Scientist: This site mixes exposed aromatic and aliphatic side chains with charges of both signs, so a binder has to cover greasy surface while accommodating its polar neighbours. The target is a GLPGLI family protein from Flavobacterium, and the binder is a 91-residue minibinder.

The target sequence is: MKKIFNILIVLMLFFYEKGYSQQLVQNINEIHRLKDYEGLFVNKPLKDLLKEIKPQIKTVIGFNDYPGFFNFRFTTLEQQRLRQGSVQDRVSLYVTIKEQFNWNWEERPKGKEVIWTNEDVVKYGNLTVVKIEVVTKK

The starting binder is: MTDKELLLALIKFLAKEMRKLRRGPESGDPSSIRAVAKELIAAIRDIARNFRSNARSLLAPPDFDNDKEIFEEIVDFRLFLILLLIEIRNR

Colleague: All the structures and binding outcomes here are computed, and none rests on an experiment.

Scientist: Are I to W at position 11 and E to D at position 72 of the binder favourable or unfavourable for binding?

Colleague: Favourable, as predicted, and this mutant becomes the parent. In helix 1, W11 reaches target W105, where I11 has no steady contact. In helix 3, the shorter D72 keeps the salt bridges to target R73 and K137 and hydrogen bonds to S92 and Y94, and now packs against Y94. The pose shifts, and neither change can take sole credit.

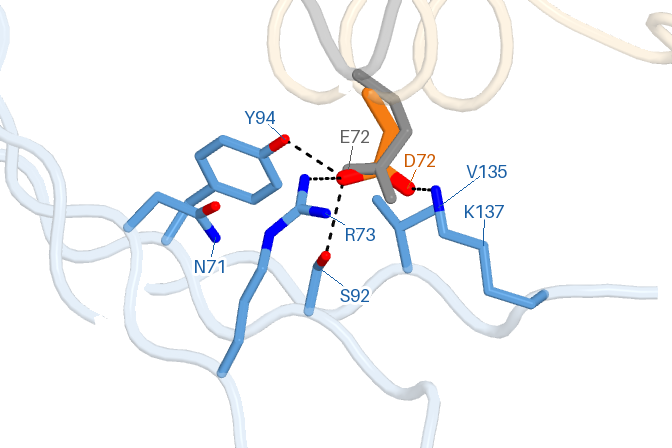
E to D at position 72 is shown with the old side chain gray, the new one orange, and target residues including R73, Y94 and K137 blue. Throughout, dashed lines are the polar contacts of just the one model drawn; only those that persist from model to model count as bonds in the text.

Scientist: Are N to W at position 54 and R to Q at position 89 harmful or helpful to the complex?

Colleague: Harmful in the model, so the parent stays. Loop residue N54 grazes target R81 and L82, while tryptophan finds no steady partner. In helix 3, neutral Q89 gives up the salt bridge to target E113, a plausible cost.

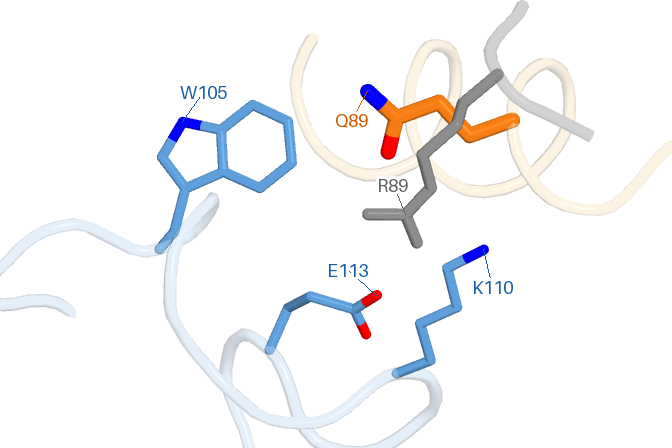
R to Q at position 89 appears with target W105, K110 and E113.

Scientist: Does the mutant with R to W at position 22 and K to Y at position 68 lose affinity?

Colleague: Yes, predicted affinity is lost. In helix 1, W22 loses arginine's hydrogen bond to the target P67 backbone and its packing against F69. In helix 3, Y68 rests against target E133 and V135 but cannot replace lysine's salt bridge to E133.

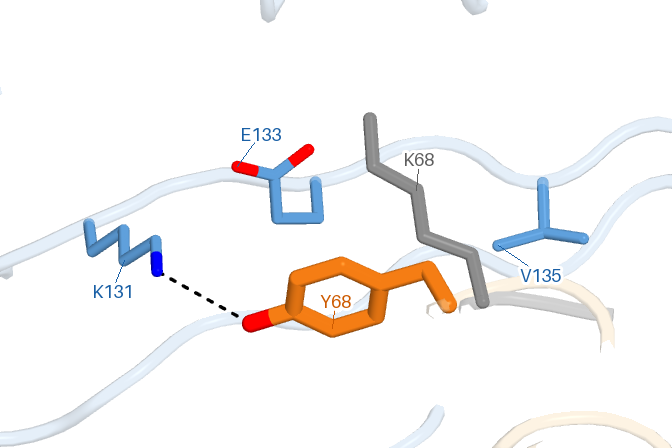
K to Y at position 68 appears with target K131, E133 and V135.

Scientist: Are L to W at position 58 and R to Y at position 78 harmful or helpful?

Colleague: Neither, apparently; predicted binding is similar and the parent stays. In helix 3, Y78 adds target I61 to the existing F63 contact, while loop residue 58 loses its faint touch on target R83. The pose shifts and other contacts go, so gains and losses may cancel.

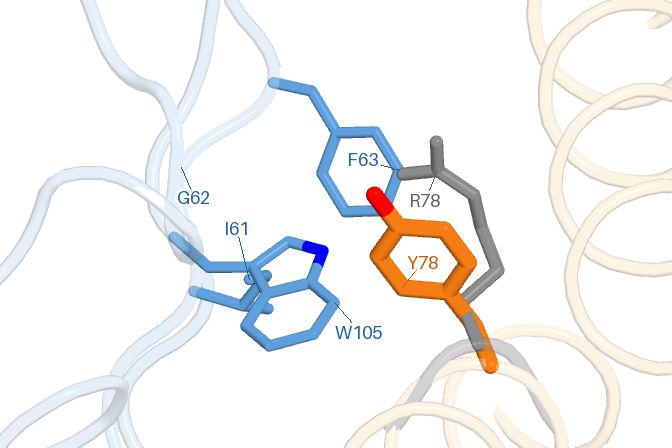
R to Y at position 78 appears with target I61, F63 and W105.

Scientist: With L to H at position 58, K to R at position 68 and L to N at position 79, would the binder hold more firmly?

Colleague: No, less firmly, by prediction. H58 has no steady contact, and R68 keeps the bridge to target E133. In helix 3, L79 nestles among target T59, I61, R73, L77 and V114. Asparagine keeps only I61 and L77, and its new hydrogen bond to target Q80 may not repay the lost packing.

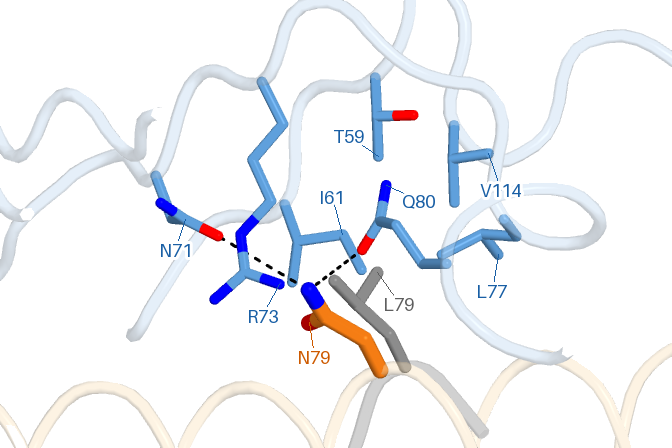
L to N at position 79 appears with target T59, I61, L77, Q80 and V114.

Scientist: Is binding better after E to H at position 73, or not?

Colleague: Better, yes, in the prediction, and this becomes the parent. Either side chain at this helix 3 position only brushes target K137, so the contacts do not explain the gain.

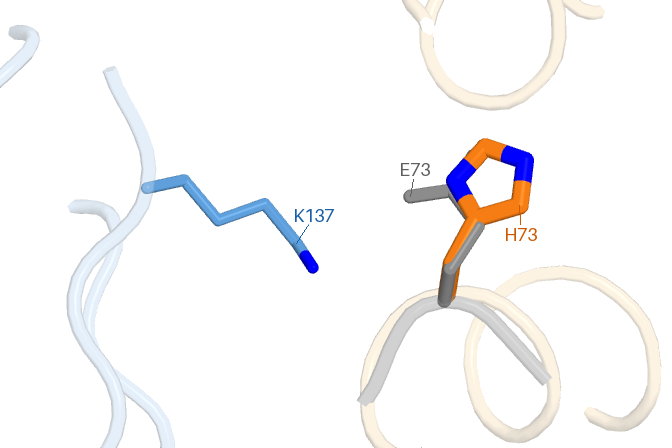
E to H at position 73 appears with target K137.

Scientist: Are R to Y at position 56 and R to F at position 89 favourable or unfavourable?

Colleague: Strongly unfavourable for predicted binding. In the loop, Y56 loses a backbone hydrogen bond with target R81 and packing against L82 and R83. F89 reaches target W105 but abandons K110 and the E113 salt bridge, while binder I86 loses its W105 contact.

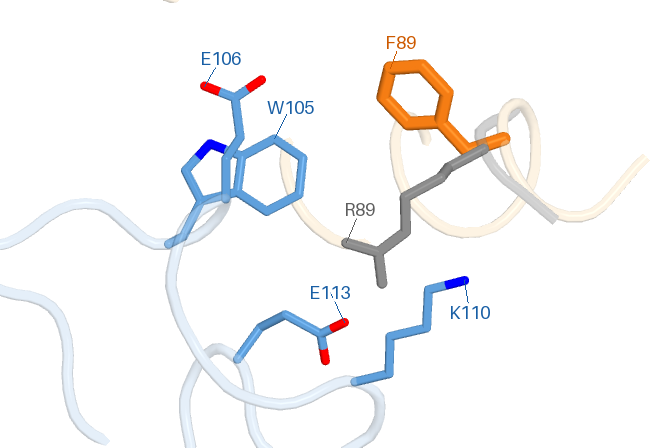
R to F at position 89 appears with target W105, K110 and E113.

Scientist: Do E to Y at position 69 and L to F at position 79 harm or help the complex?

Colleague: They harm the modelled complex greatly. In helix 3, Y69 turns faint contacts into packing with target V135 and K138 and a hydrogen bond to the T136 backbone. F79 trades target L77 for V60. Meanwhile, binder R19 and R22 lose contacts with target D65, P67 and F69, so the added bulk may unsettle helix 1.

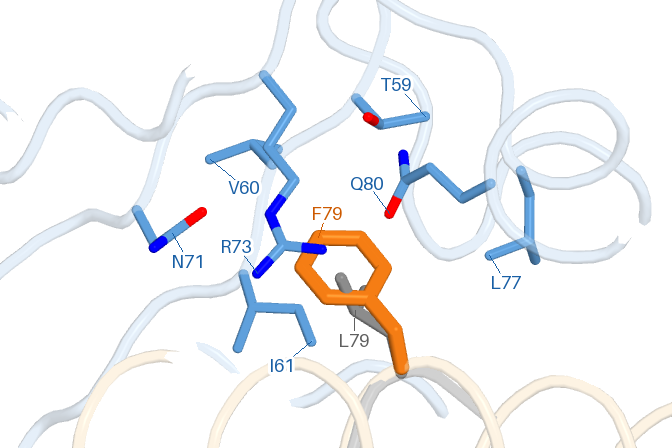
L to F at position 79 appears with target T59, V60, I61 and L77.

Scientist: Is affinity lost with A to G at position 60, D to P at position 76 and L to M at position 85?

Colleague: Yes, predicted affinity falls sharply. The binder takes a different pose, with loop residue 60 still marginal and M85 still against target W105. P76 loses the salt bridges to target R73 and K137, and proline, lacking a backbone amide hydrogen, may also distort helix 3.

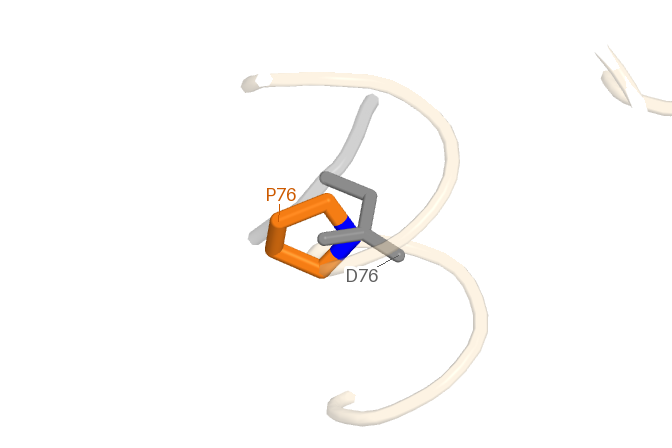
D to P at position 76 is shown with the old binder laid onto the new pose and no target residue near enough to draw.

Scientist: Are E to Q at position 69 and I to L at position 86 harmful or helpful?

Colleague: Helpful, the predictions suggest, and both enter the parent. Q69 hydrogen bonds to the backbone of target T136, which E69 only grazes; an amide can donate where a carboxylate cannot. L86 keeps the helix 3 contacts with target W105 and E113, and binder R22 gains a bridge to target D65.

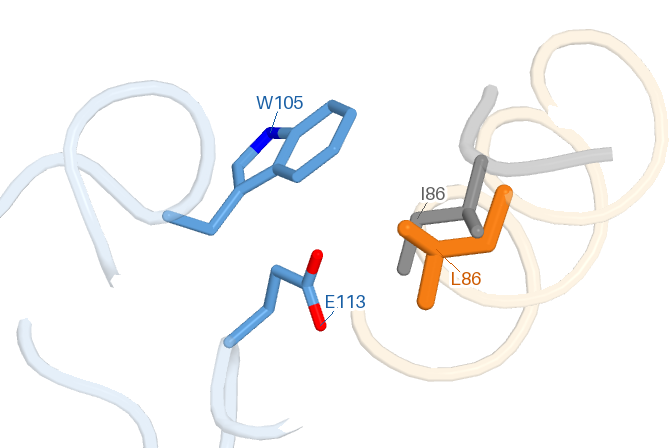
I to L at position 86 appears with target W105 and E113.

Scientist: Would R to N at position 22 make the binder hold more firmly?

Colleague: No, far less firmly in the model. Asparagine keeps the hydrogen bond to target P67 but loses the D65 salt bridge and packing against D65 and F69. Other helix 1 contacts go too. Arginine's reach and charge probably help seat this helix.

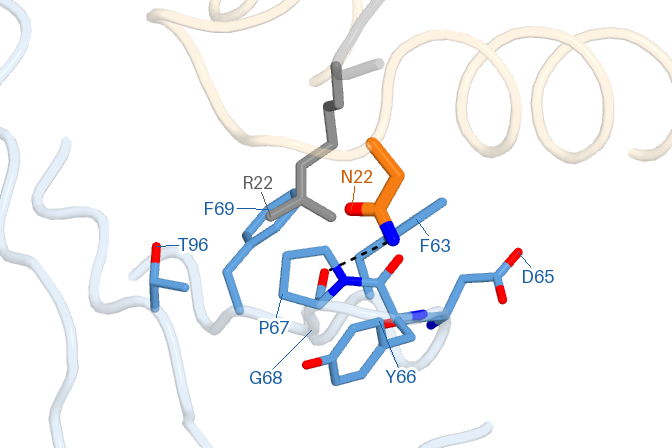
R to N at position 22 appears with target F63, D65, P67 and F69.

Scientist: Is binding better after N to E at position 54, S to G at position 57 and L to E at position 83?

Colleague: Yes, predicted binding is better, and all three enter the parent. E54 keeps a backbone hydrogen bond to target R81, loses the side-chain one, and packs against L82. Loop residue 57 swaps a hydrogen bond to target Q80 for a backbone pairing with R81. In helix 3, E83 retains leucine's packing against target L77 and R81 and adds a salt bridge to R81. Their separate contributions are unknown.

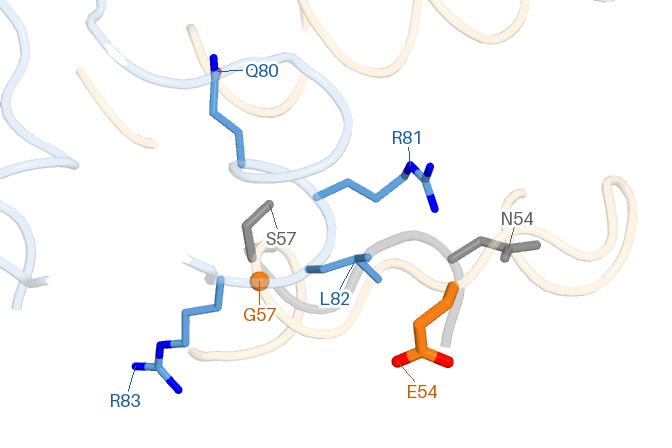
S to G at position 57 and N to E at position 54 appear with target Q80, R81, L82 and R83.

Scientist: Is M to R at position 18 favourable or unfavourable?

Colleague: Very unfavourable for computed binding. In helix 1, M18 lies against target F63 and F69. Arginine keeps F63 and bridges to target D65 but leaves F69, while binder A15 and R19 lose F63. This aromatic patch seems to prefer a flexible nonpolar chain.

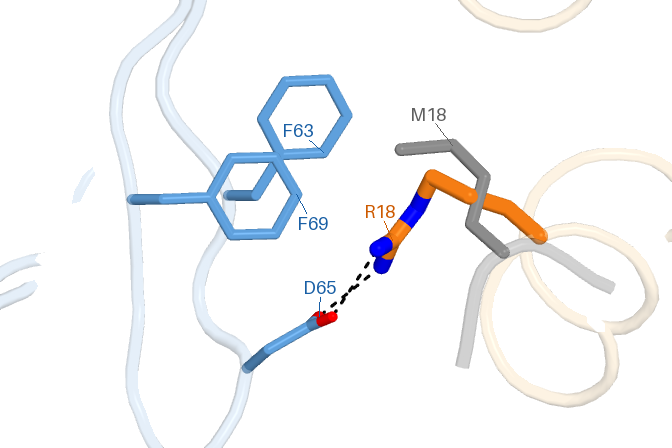
M to R at position 18 appears with target F63, D65 and F69.

Scientist: Is D to S at position 76 harmful or helpful to the complex?

Colleague: Neither; it is predicted to be roughly neutral, and the parent keeps D76. Serine replaces the salt bridges to target R73 and K137 with hydrogen bonds, suggesting that a polar partner suffices here.

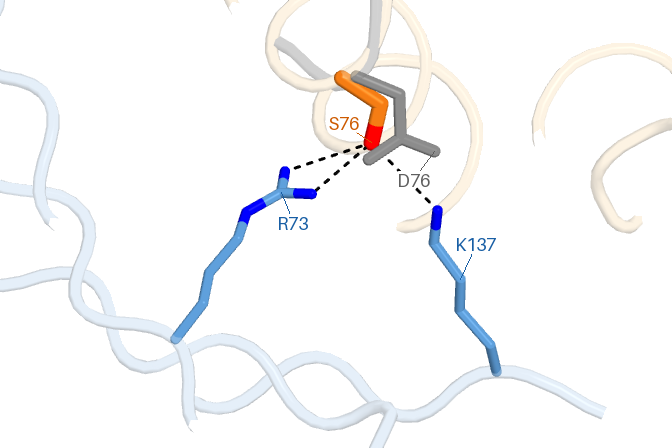
D to S at position 76 appears with target R73 and K137.

Scientist: Does the mutant with P to D at position 61, K to S at position 68 and I to L at position 82 lose affinity?

Colleague: Yes, computed affinity drops. Loop residue 61 loses a faint touch on target K138. S68 keeps target V135 but loses the E133 bridge, and L82, in helix 3, keeps target W105 but loses V114. Any of these could contribute.

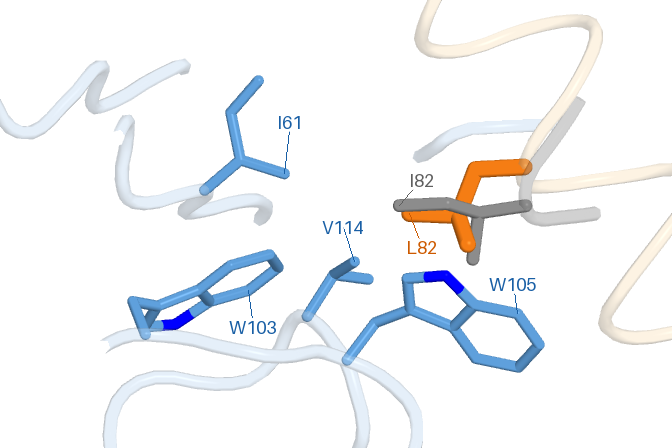
I to L at position 82 appears with target I61, W103, W105 and V114.

Scientist: Are L to R at position 8 and M to R at position 18 harmful or helpful?

Colleague: Very harmful, going by the predictions. In helix 1, R8 bridges to target E106, where leucine has no steady contact, but R18 again leaves target F69. That change is very damaging alone, so it probably dominates here.

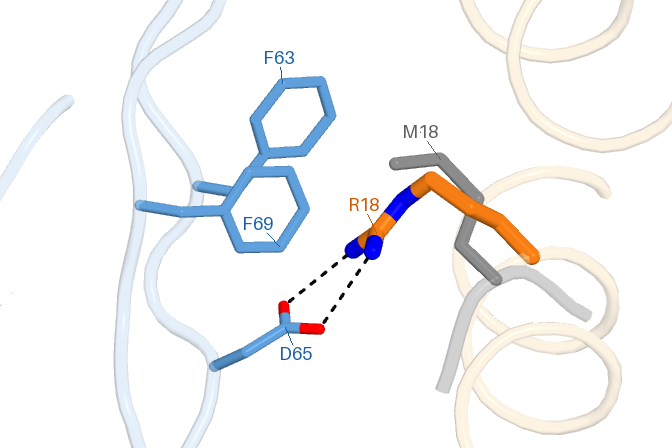
M to R at position 18 is drawn beside target F63, D65 and F69.

Scientist: With just P to D at position 61 and I to L at position 82, would the binder hold more firmly?

Colleague: No, it is expected to hold far less firmly. D61 again has no steady contact and L82 loses target V114, while binder M18 leaves target F69 and the binder loop loses backbone bonds to target R81. Proline's rigidity or isoleucine's branching may matter. Since the version including S68 suffers less, that serine is unlikely to explain the earlier loss.

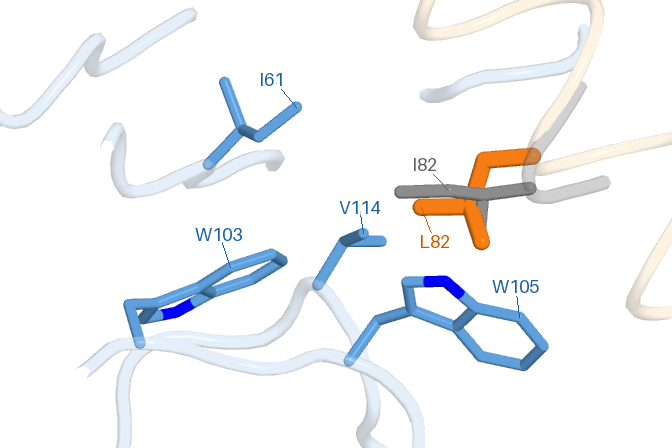
I to L at position 82 is drawn beside target I61, W103, W105 and V114.

Scientist: Which design is best overall?

Colleague: The current parent, carrying W11, E54, G57, Q69, D72, H73, E83 and L86. Its predicted binding is far better than the start's, with a confidently modelled interface.

Its sequence is: MTDKELLLALWKFLAKEMRKLRRGPESGDPSSIRAVAKELIAAIRDIARNFRSEARGLLAPPDFDNDKQIFDHIVDFRLFLIELLLEIRNR

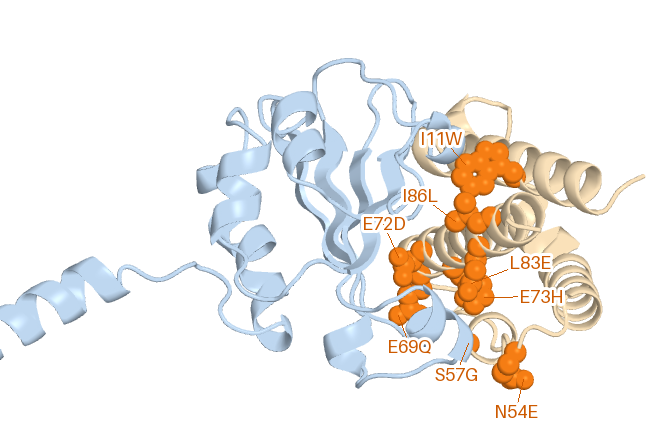
The whole final complex shows the target in pale blue and the binder in pale orange, with side chains that differ from the start as orange spheres.

Scientist: What does this target want from a binder?

Colleague: The predictions favour nonpolar packing edged with matched polar groups. On helix 3, that means leucine at 79 against target I61 and L77, and aliphatic chains at 82, 85 and 86 around target W105, joined by tryptophan at 11. Acids at 72 and 83 meet target R73, K137 and R81, position 76 accepts aspartate or serine, and arginine at 89 meets target E113. Histidine at 73 is favoured for unclear reasons.

On helix 1, they favour methionine at 18 against target F63 and F69, and arginine at 22 reaching target D65. The binder loop contributes backbone hydrogen bonds to target R81. They disfavour arginine at 18 and asparagine at 22. With less certainty, because the changes come in groups, they also disfavour proline at 76, asparagine or phenylalanine at 79, aromatics replacing the arginines at 22, 56 and 89, and aspartate at 61 together with leucine at 82.